User: Which surface of the target does this binder cover? The target is gluconokinase from Spizellomyces, and the binder is a 71-residue minibinder.

Target: MAQADSRKTVPGQVTIVMGTAGSGKSTIAKALADALAPNAAYLDADDFHSEENKQKMARGEPLTDEDRWPWLRRCVEEIKKQLSQTPSAYIFFACSALKKAYRDFLRQAGSPEHPIRFLYLKGSKELLAKRVASRPHHFFKMQLLDSQFATLEEPDPKSEPDVVVVSVDGTVQEVLQRAKEALGL

Starting binder: SEEEKEILEEMMDIIDEIMEELNEIYKELKDEGNEEEAEEVKEIMNAYEKIFYRLAYLAGEGEYLAVYWGV

Predicted complex (target, then binder):
Amino acid sequence: MAQADSRKTVPGQVTIVMGTAGSGKSTIAKALADALAPNAAYLDADDFHSEENKQKMARGEPLTDEDRWPWLRRCVEEIKKQLSQTPSAYIFFACSALKKAYRDFLRQAGSPEHPIRFLYLKGSKELLAKRVASRPHHFFKMQLLDSQFATLEEPDPKSEPDVVVVSVDGTVQEVLQRAKEALGL
Amino acid sequence: SEEEKEILEEMMDIIDEIMEELNEIYKELKDEGNEEEAEEVKEIMNAYEKIFYRLAYLAGEGEYLAVYWGV
Repeated sequence: MAQADSRKTVPGQVTIVMGTAGSGKSTIAKALADALAPNAAYLDADDFHSEENKQKMARGEPLTDEDRWPWLRRCVEEIKKQLSQTPSAYIFFACSALKKAYRDFLRQAGSPEHPIRFLYLKGSKELLAKRVASRPHHFFKMQLLDSQFATLEEPDPKSEPDVVVVSVDGTVQEVLQRAKEALGL
Repeated sequence: SEEEKEILEEMMDIIDEIMEELNEIYKELKDEGNEEEAEEVKEIMNAYEKIFYRLAYLAGEGEYLAVYWGV
């Protein structure tokens, strides 16, 4: 039932798995890459912070919006590098991508031949708060969740047609199945 | 080392618990109109927050660092 001709022209070979804290971005991105191994790569935006950002983190200083632009540039550069090295592979890139301006910047990593798409892992603040409350360091994770929801410019597929929305309600396996169906995998 | 990482994570857990307690005290003082005392508690909370982020960096908690500072 799976078929090889789905590989000839696969729109959106680069999928940015986005959402707030607690949405499962890394878990889902890794699971998607594993399902398509060895023809897929998992990348995480958190691995590409600039040296300046790392030093601010080491000093306990919060990052500003101005700190995020060099980070986003490194993300785009890494996506392009992966595409140049393995043009036919899937890339699943975990990134919060909370503002439209950040998503527009990330879109520069794609091309008409390899358009970027976004998988938005959507959960209500109430659902994600419950998940955060049950994990280690829940005070700091809850503060971050509050801040991320305040920052979030929620994508609407009508105005951002490269966005696919998947509910995170349910188990990881249920969410993964929804993601596969939504992405045509 | 793994031993050092475990110690740092234990310290992060302790600070998280302290912060939860301080936040409850802060909220109570604000609700009572005790603004000066509330501000003193907030300053202590800010100091603990800074320590938490430094510990996370030293522990190599990349996912926590990016999540906490991604705002």

Reply: It covers two patches. One runs from target His137 to Leu144 and includes the aromatic pair Phe139 and Phe140, where the binder's first helix lies. The other, around target Met57 and Arg68, meets the binder's later helices and tail. All structures and binding effects here are computed rather than measured, so they may be mistaken.

User: What does mutating binder glycine 70 to proline do?

Reply: Gly70, in the tail loop, only grazes target Arg68. The mutation is predicted to improve binding, so it enters the template, the best design so far, on which each round builds. Proline rests against target Leu63, and its ring probably steadies a flexible tail.

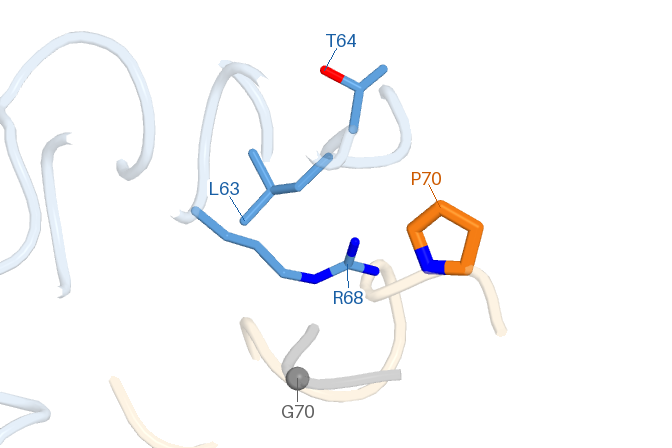
Glycine 70 to proline, with the old binder laid onto the new pose, the old residue gray, the new one orange, and target Leu63, Thr64 and Arg68 blue. Here and below, any dashes link polar atoms that lie close in one sampled model; the text counts only contacts that most of the models share.

User: What about aspartate 16 to asparagine?

Reply: Binder Asp16, in the first helix, touches target His137, Phe139 and Phe140 and hydrogen-bonds to the backbone of His138, Phe139 and Phe140. This is predicted to impair binding, so Asp16 stays. Asparagine keeps only the Phe139 bond of the three, though the binder's tail gains contacts. A charged carboxylate probably suits these backbone NH groups better than a neutral amide.

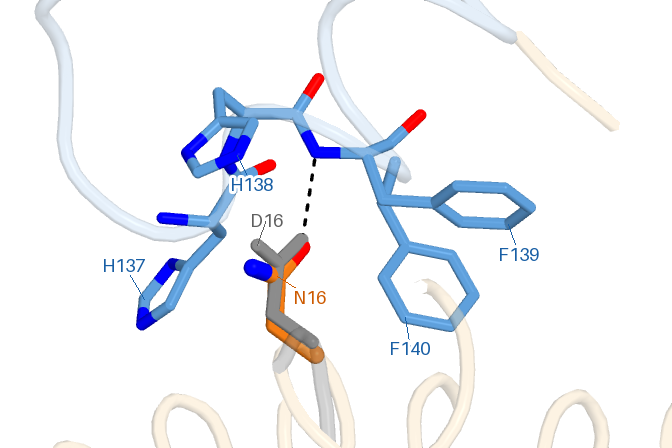
Aspartate 16 to asparagine, beside target His137 through Phe140.

User: And methionine 19 to alanine?

Reply: Binder Met19, one turn along, lies against target Phe139 and Phe140. Predicted binding is about the same, and the template keeps methionine. Alanine still reaches both residues, suggesting that a long side chain is unnecessary here.

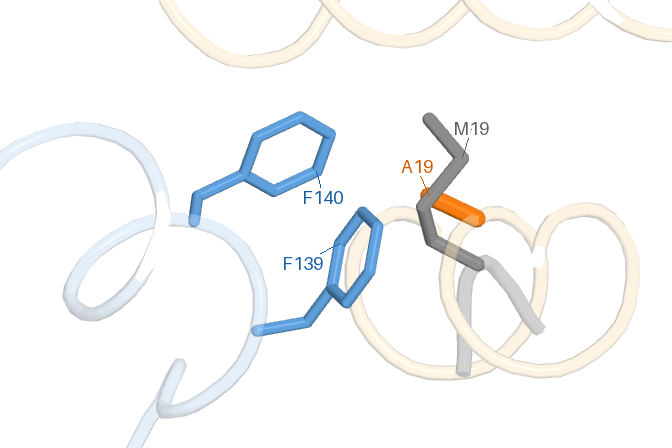
Methionine 19 to alanine, with target Phe139 and Phe140.

User: How does aspartate 16 to glutamate fare?

Reply: Binder Asp16 holds the target backbone from His138 to Phe140. Lengthening it is predicted to impair binding greatly. Glutamate loses Phe140 and the binder shifts. The charge is unchanged, so reach seems to matter too.

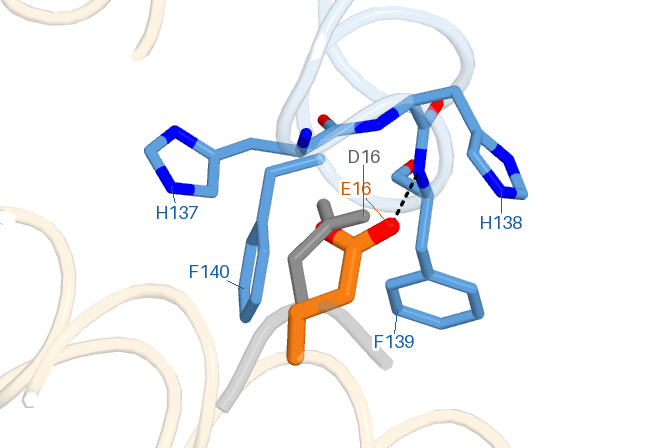
Aspartate 16 to glutamate, beside target His137 through Phe140.

User: And aspartate 16 to tyrosine?

Reply: This replaces the same backbone-bonding side chain, and is predicted to impair binding severely. No reliable pose emerges, so the new contacts are unknown. A bulky neutral ring presumably cannot stand in for a small carboxylate.

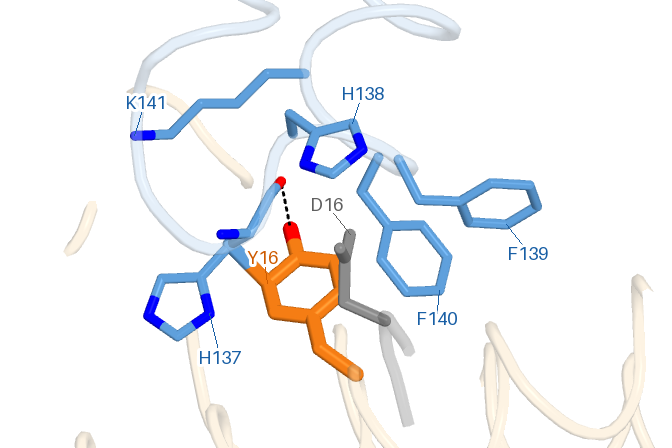
Aspartate 16 to tyrosine, with target His137 through Lys141.

User: What happens with methionine 19 to isoleucine?

Reply: Binder Met19 leans on target Phe139 and Phe140. Isoleucine is predicted to impair binding sharply. It touches both, but binder Asp16 loses its bond to the target His138 backbone. Since alanine is tolerated, the likely trouble is branching near the backbone, which may disturb the neighbouring bonds.

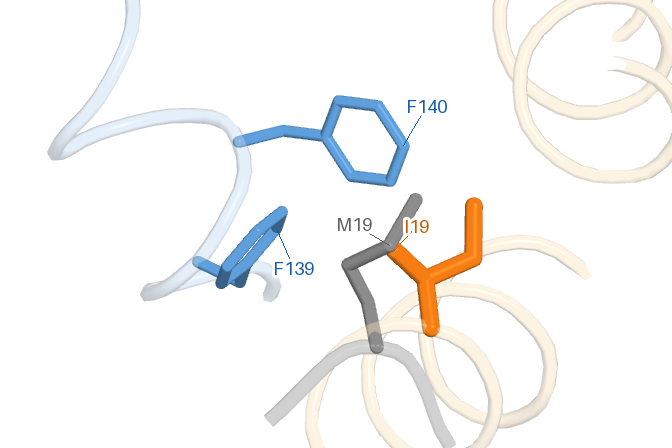
Methionine 19 to isoleucine, with target Phe139 and Phe140.

User: And asparagine 23 to valine?

Reply: Binder Asn23, farther along the first helix, contacts target Phe139. This round is predicted to impair binding greatly. Valine still meets Phe139, but the binder moves, perhaps to accommodate the branched side chain.

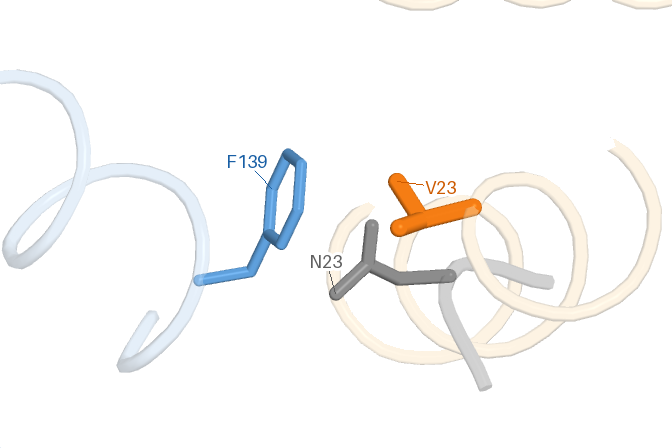
Asparagine 23 to valine, beside target Phe139.

User: What about leucine 65 to isoleucine?

Reply: Binder Leu65, in the third helix, nestles against target His49, Met57 and Leu63. Little change in binding is predicted, and leucine stays. Isoleucine keeps His49 and Met57 but loses Leu63, so a similar hydrophobic group apparently suffices.

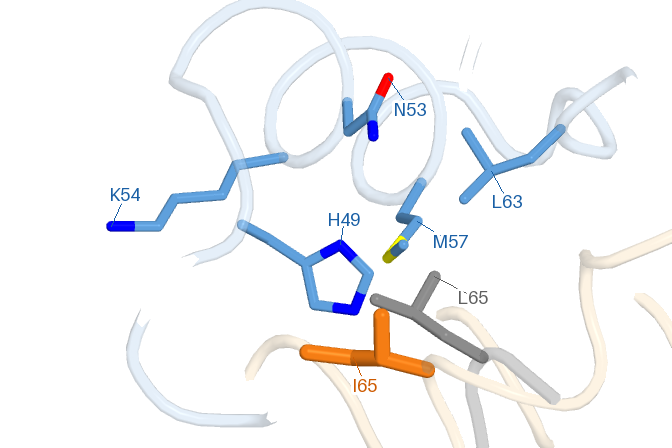
Leucine 65 to isoleucine, among target His49, Asn53, Lys54, Met57 and Leu63.

User: What does phenylalanine 52 to serine do?

Reply: From the second helix, binder Phe52 presses on target His137 and Phe140. The mutation is predicted to impair binding severely, and the binder cannot be placed with confidence. Small, polar serine probably leaves a gap in the aromatic packing.

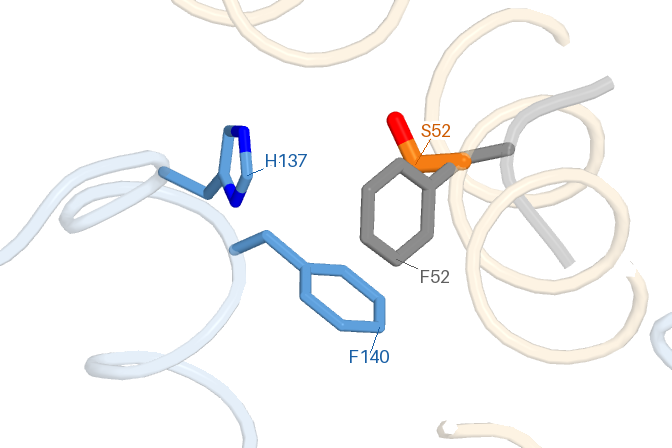
Phenylalanine 52 to serine, with target His137 and Phe140.

User: And tyrosine 48 to phenylalanine?

Reply: Binder Tyr48, in the same helix, just brushes target Phe140. Binding is predicted to stay roughly level, so the template is unchanged. Phenylalanine makes no lasting target contact, and the hydroxyl seems to matter little at this edge.

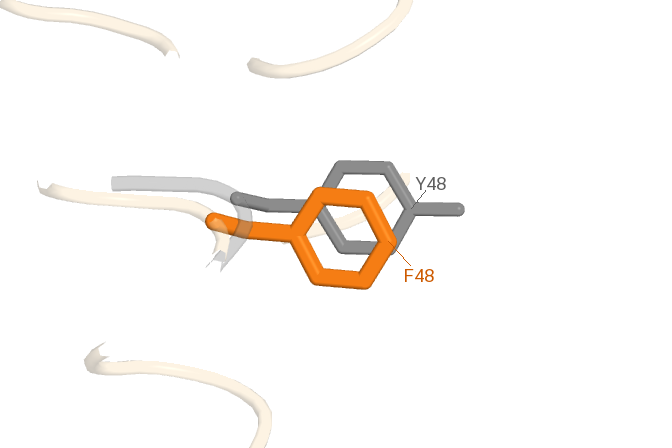
Tyrosine 48 to phenylalanine, with no target residue near enough to draw.

User: How about tyrosine 68 to phenylalanine?

Reply: Binder Tyr68, in the third helix, lies along target Gly60, Glu61 and Pro62 and shares a backbone-to-backbone hydrogen bond with Leu63. This is predicted to improve binding greatly, and Phe68 joins Pro70 in the template. It keeps that bond and the Gly60 and Glu61 contacts, while trading Pro62 for packing on target Met57 and Leu63. Binder Tyr57 also gains target Gln55, and binder Leu65 gains target Asn53 and Lys54. Without its hydroxyl, the ring probably settles more easily against nonpolar side chains.

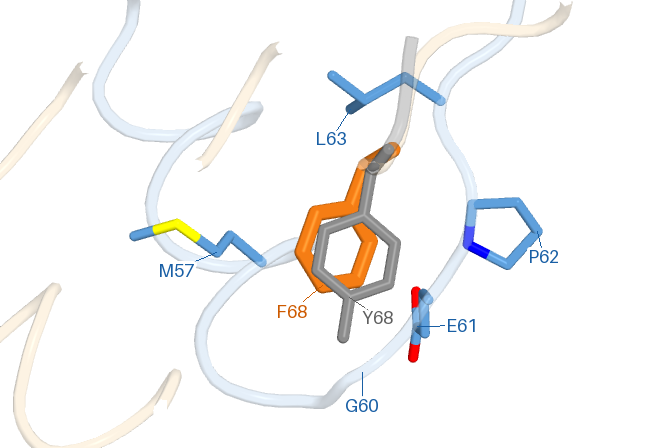
Tyrosine 68 to phenylalanine, beside target Met57 and Gly60 through Leu63.

User: What comes of tryptophan 69 to serine?

Reply: Binder Trp69, in the tail, spans target Leu63, Asp67, Arg68 and Trp71. Serine is predicted to impair binding heavily against the new template. It only skims target Pro62, Leu63 and Arg68, probably being too small to cover the surface that the indole does.

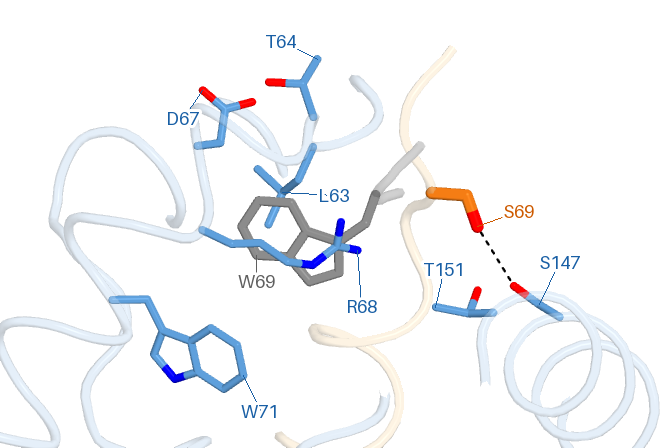
Tryptophan 69 to serine, with target residues including Leu63, Asp67, Arg68 and Trp71.

User: And glutamate 6 to arginine?

Reply: Binder Glu6, early in the first helix, has no stable contact with the target. The charge reversal is predicted to impair binding greatly. Arginine has none either, but binder Glu9 loses its backbone bond to target His137, binder Asp13 stops packing there, and binder Tyr53 leaves target Met57. Local contacts do not explain this result.

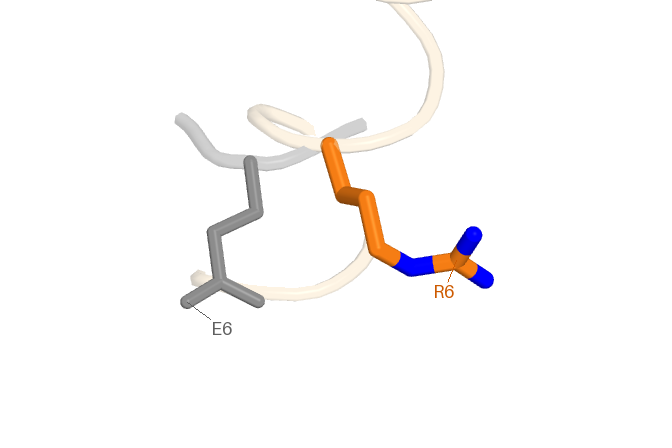
Glutamate 6 to arginine, with no target residue near enough to draw.

User: What about glutamate 49 to alanine?

Reply: Binder Glu49, in the second helix, sits against target Phe140. Shortening it is predicted to impair binding sharply. Alanine keeps that contact, while binder Gly62 loses its backbone bond to target His49 and binder Leu65 parts from target Asn53 and Lys54. The effect may be indirect, through how the third helix sits.

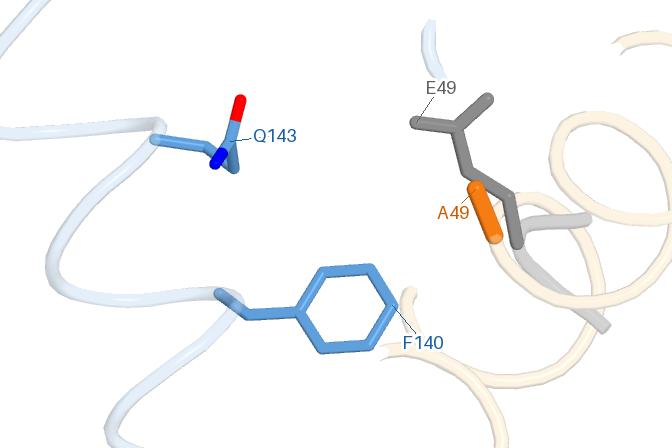
Glutamate 49 to alanine, near target Phe140 and Gln143.

User: And phenylalanine 68 to tryptophan?

Reply: Binder Phe68 fits against target Met57, Gly60, Glu61 and Leu63. The larger ring is predicted to impair binding greatly, so phenylalanine stays. Tryptophan keeps these contacts and adds target Pro62, but binder Tyr57 loses target Gln55 and its hydrogen bond to Glu51, while gaining Met57. The extra bulk probably displaces neighbouring residues.

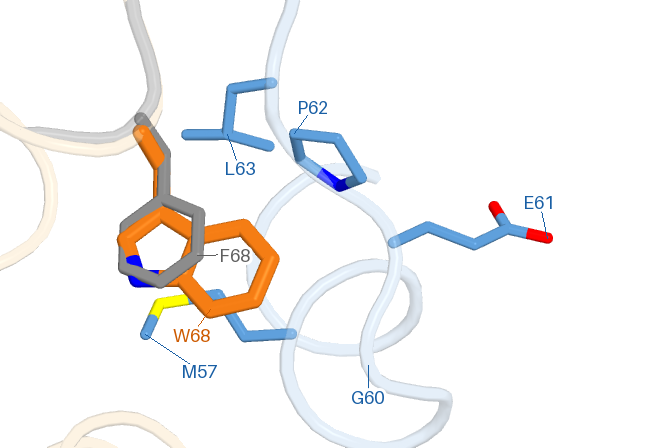
Phenylalanine 68 to tryptophan, beside target Met57 and Gly60 through Leu63.

User: Which design is best overall?

Reply: The one carrying glycine 70 to proline and tyrosine 68 to phenylalanine. Together they are predicted to improve binding greatly over the start, with a confidently modelled interface.

Final binder: SEEEKEILEEMMDIIDEIMEELNEIYKELKDEGNEEEAEEVKEIMNAYEKIFYRLAYLAGEGEYLAVFWPV

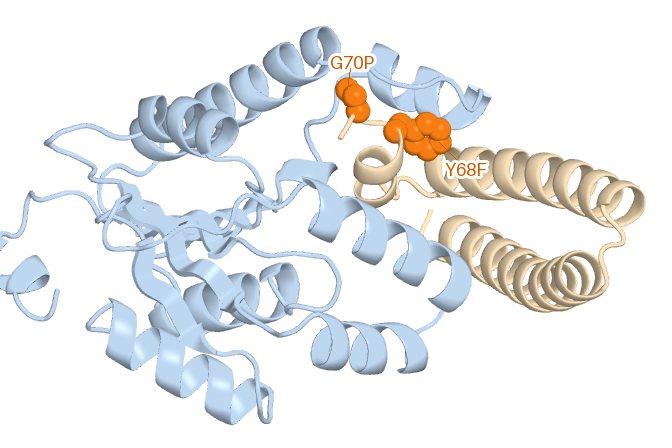
The final complex, with the target pale blue, the binder pale orange and the changed side chains, Phe68 and Pro70, as orange spheres.

User: So what does this target want from a binder?

Reply: At target His137 to Phe140, the predictions favor a short carboxylate, binder Asp16, bonding to the backbone, with the aromatic binder Phe52 packed alongside. Around target Met57 and Leu63, they favor a plain phenyl ring at binder position 68, a broad tryptophan at 69 and a rigid proline at 70. The binder tolerates alanine at 19, phenylalanine at 48 and isoleucine at 65, with no predicted gain.

The predictions argue against neutral or longer side chains at binder position 16, branching near the backbone at 19 and 23, small polar replacements at 52 and 69, and a hydroxyl or larger ring at 68. They also favor keeping binder Glu6 and Glu49, whose value is not evident from their direct contacts.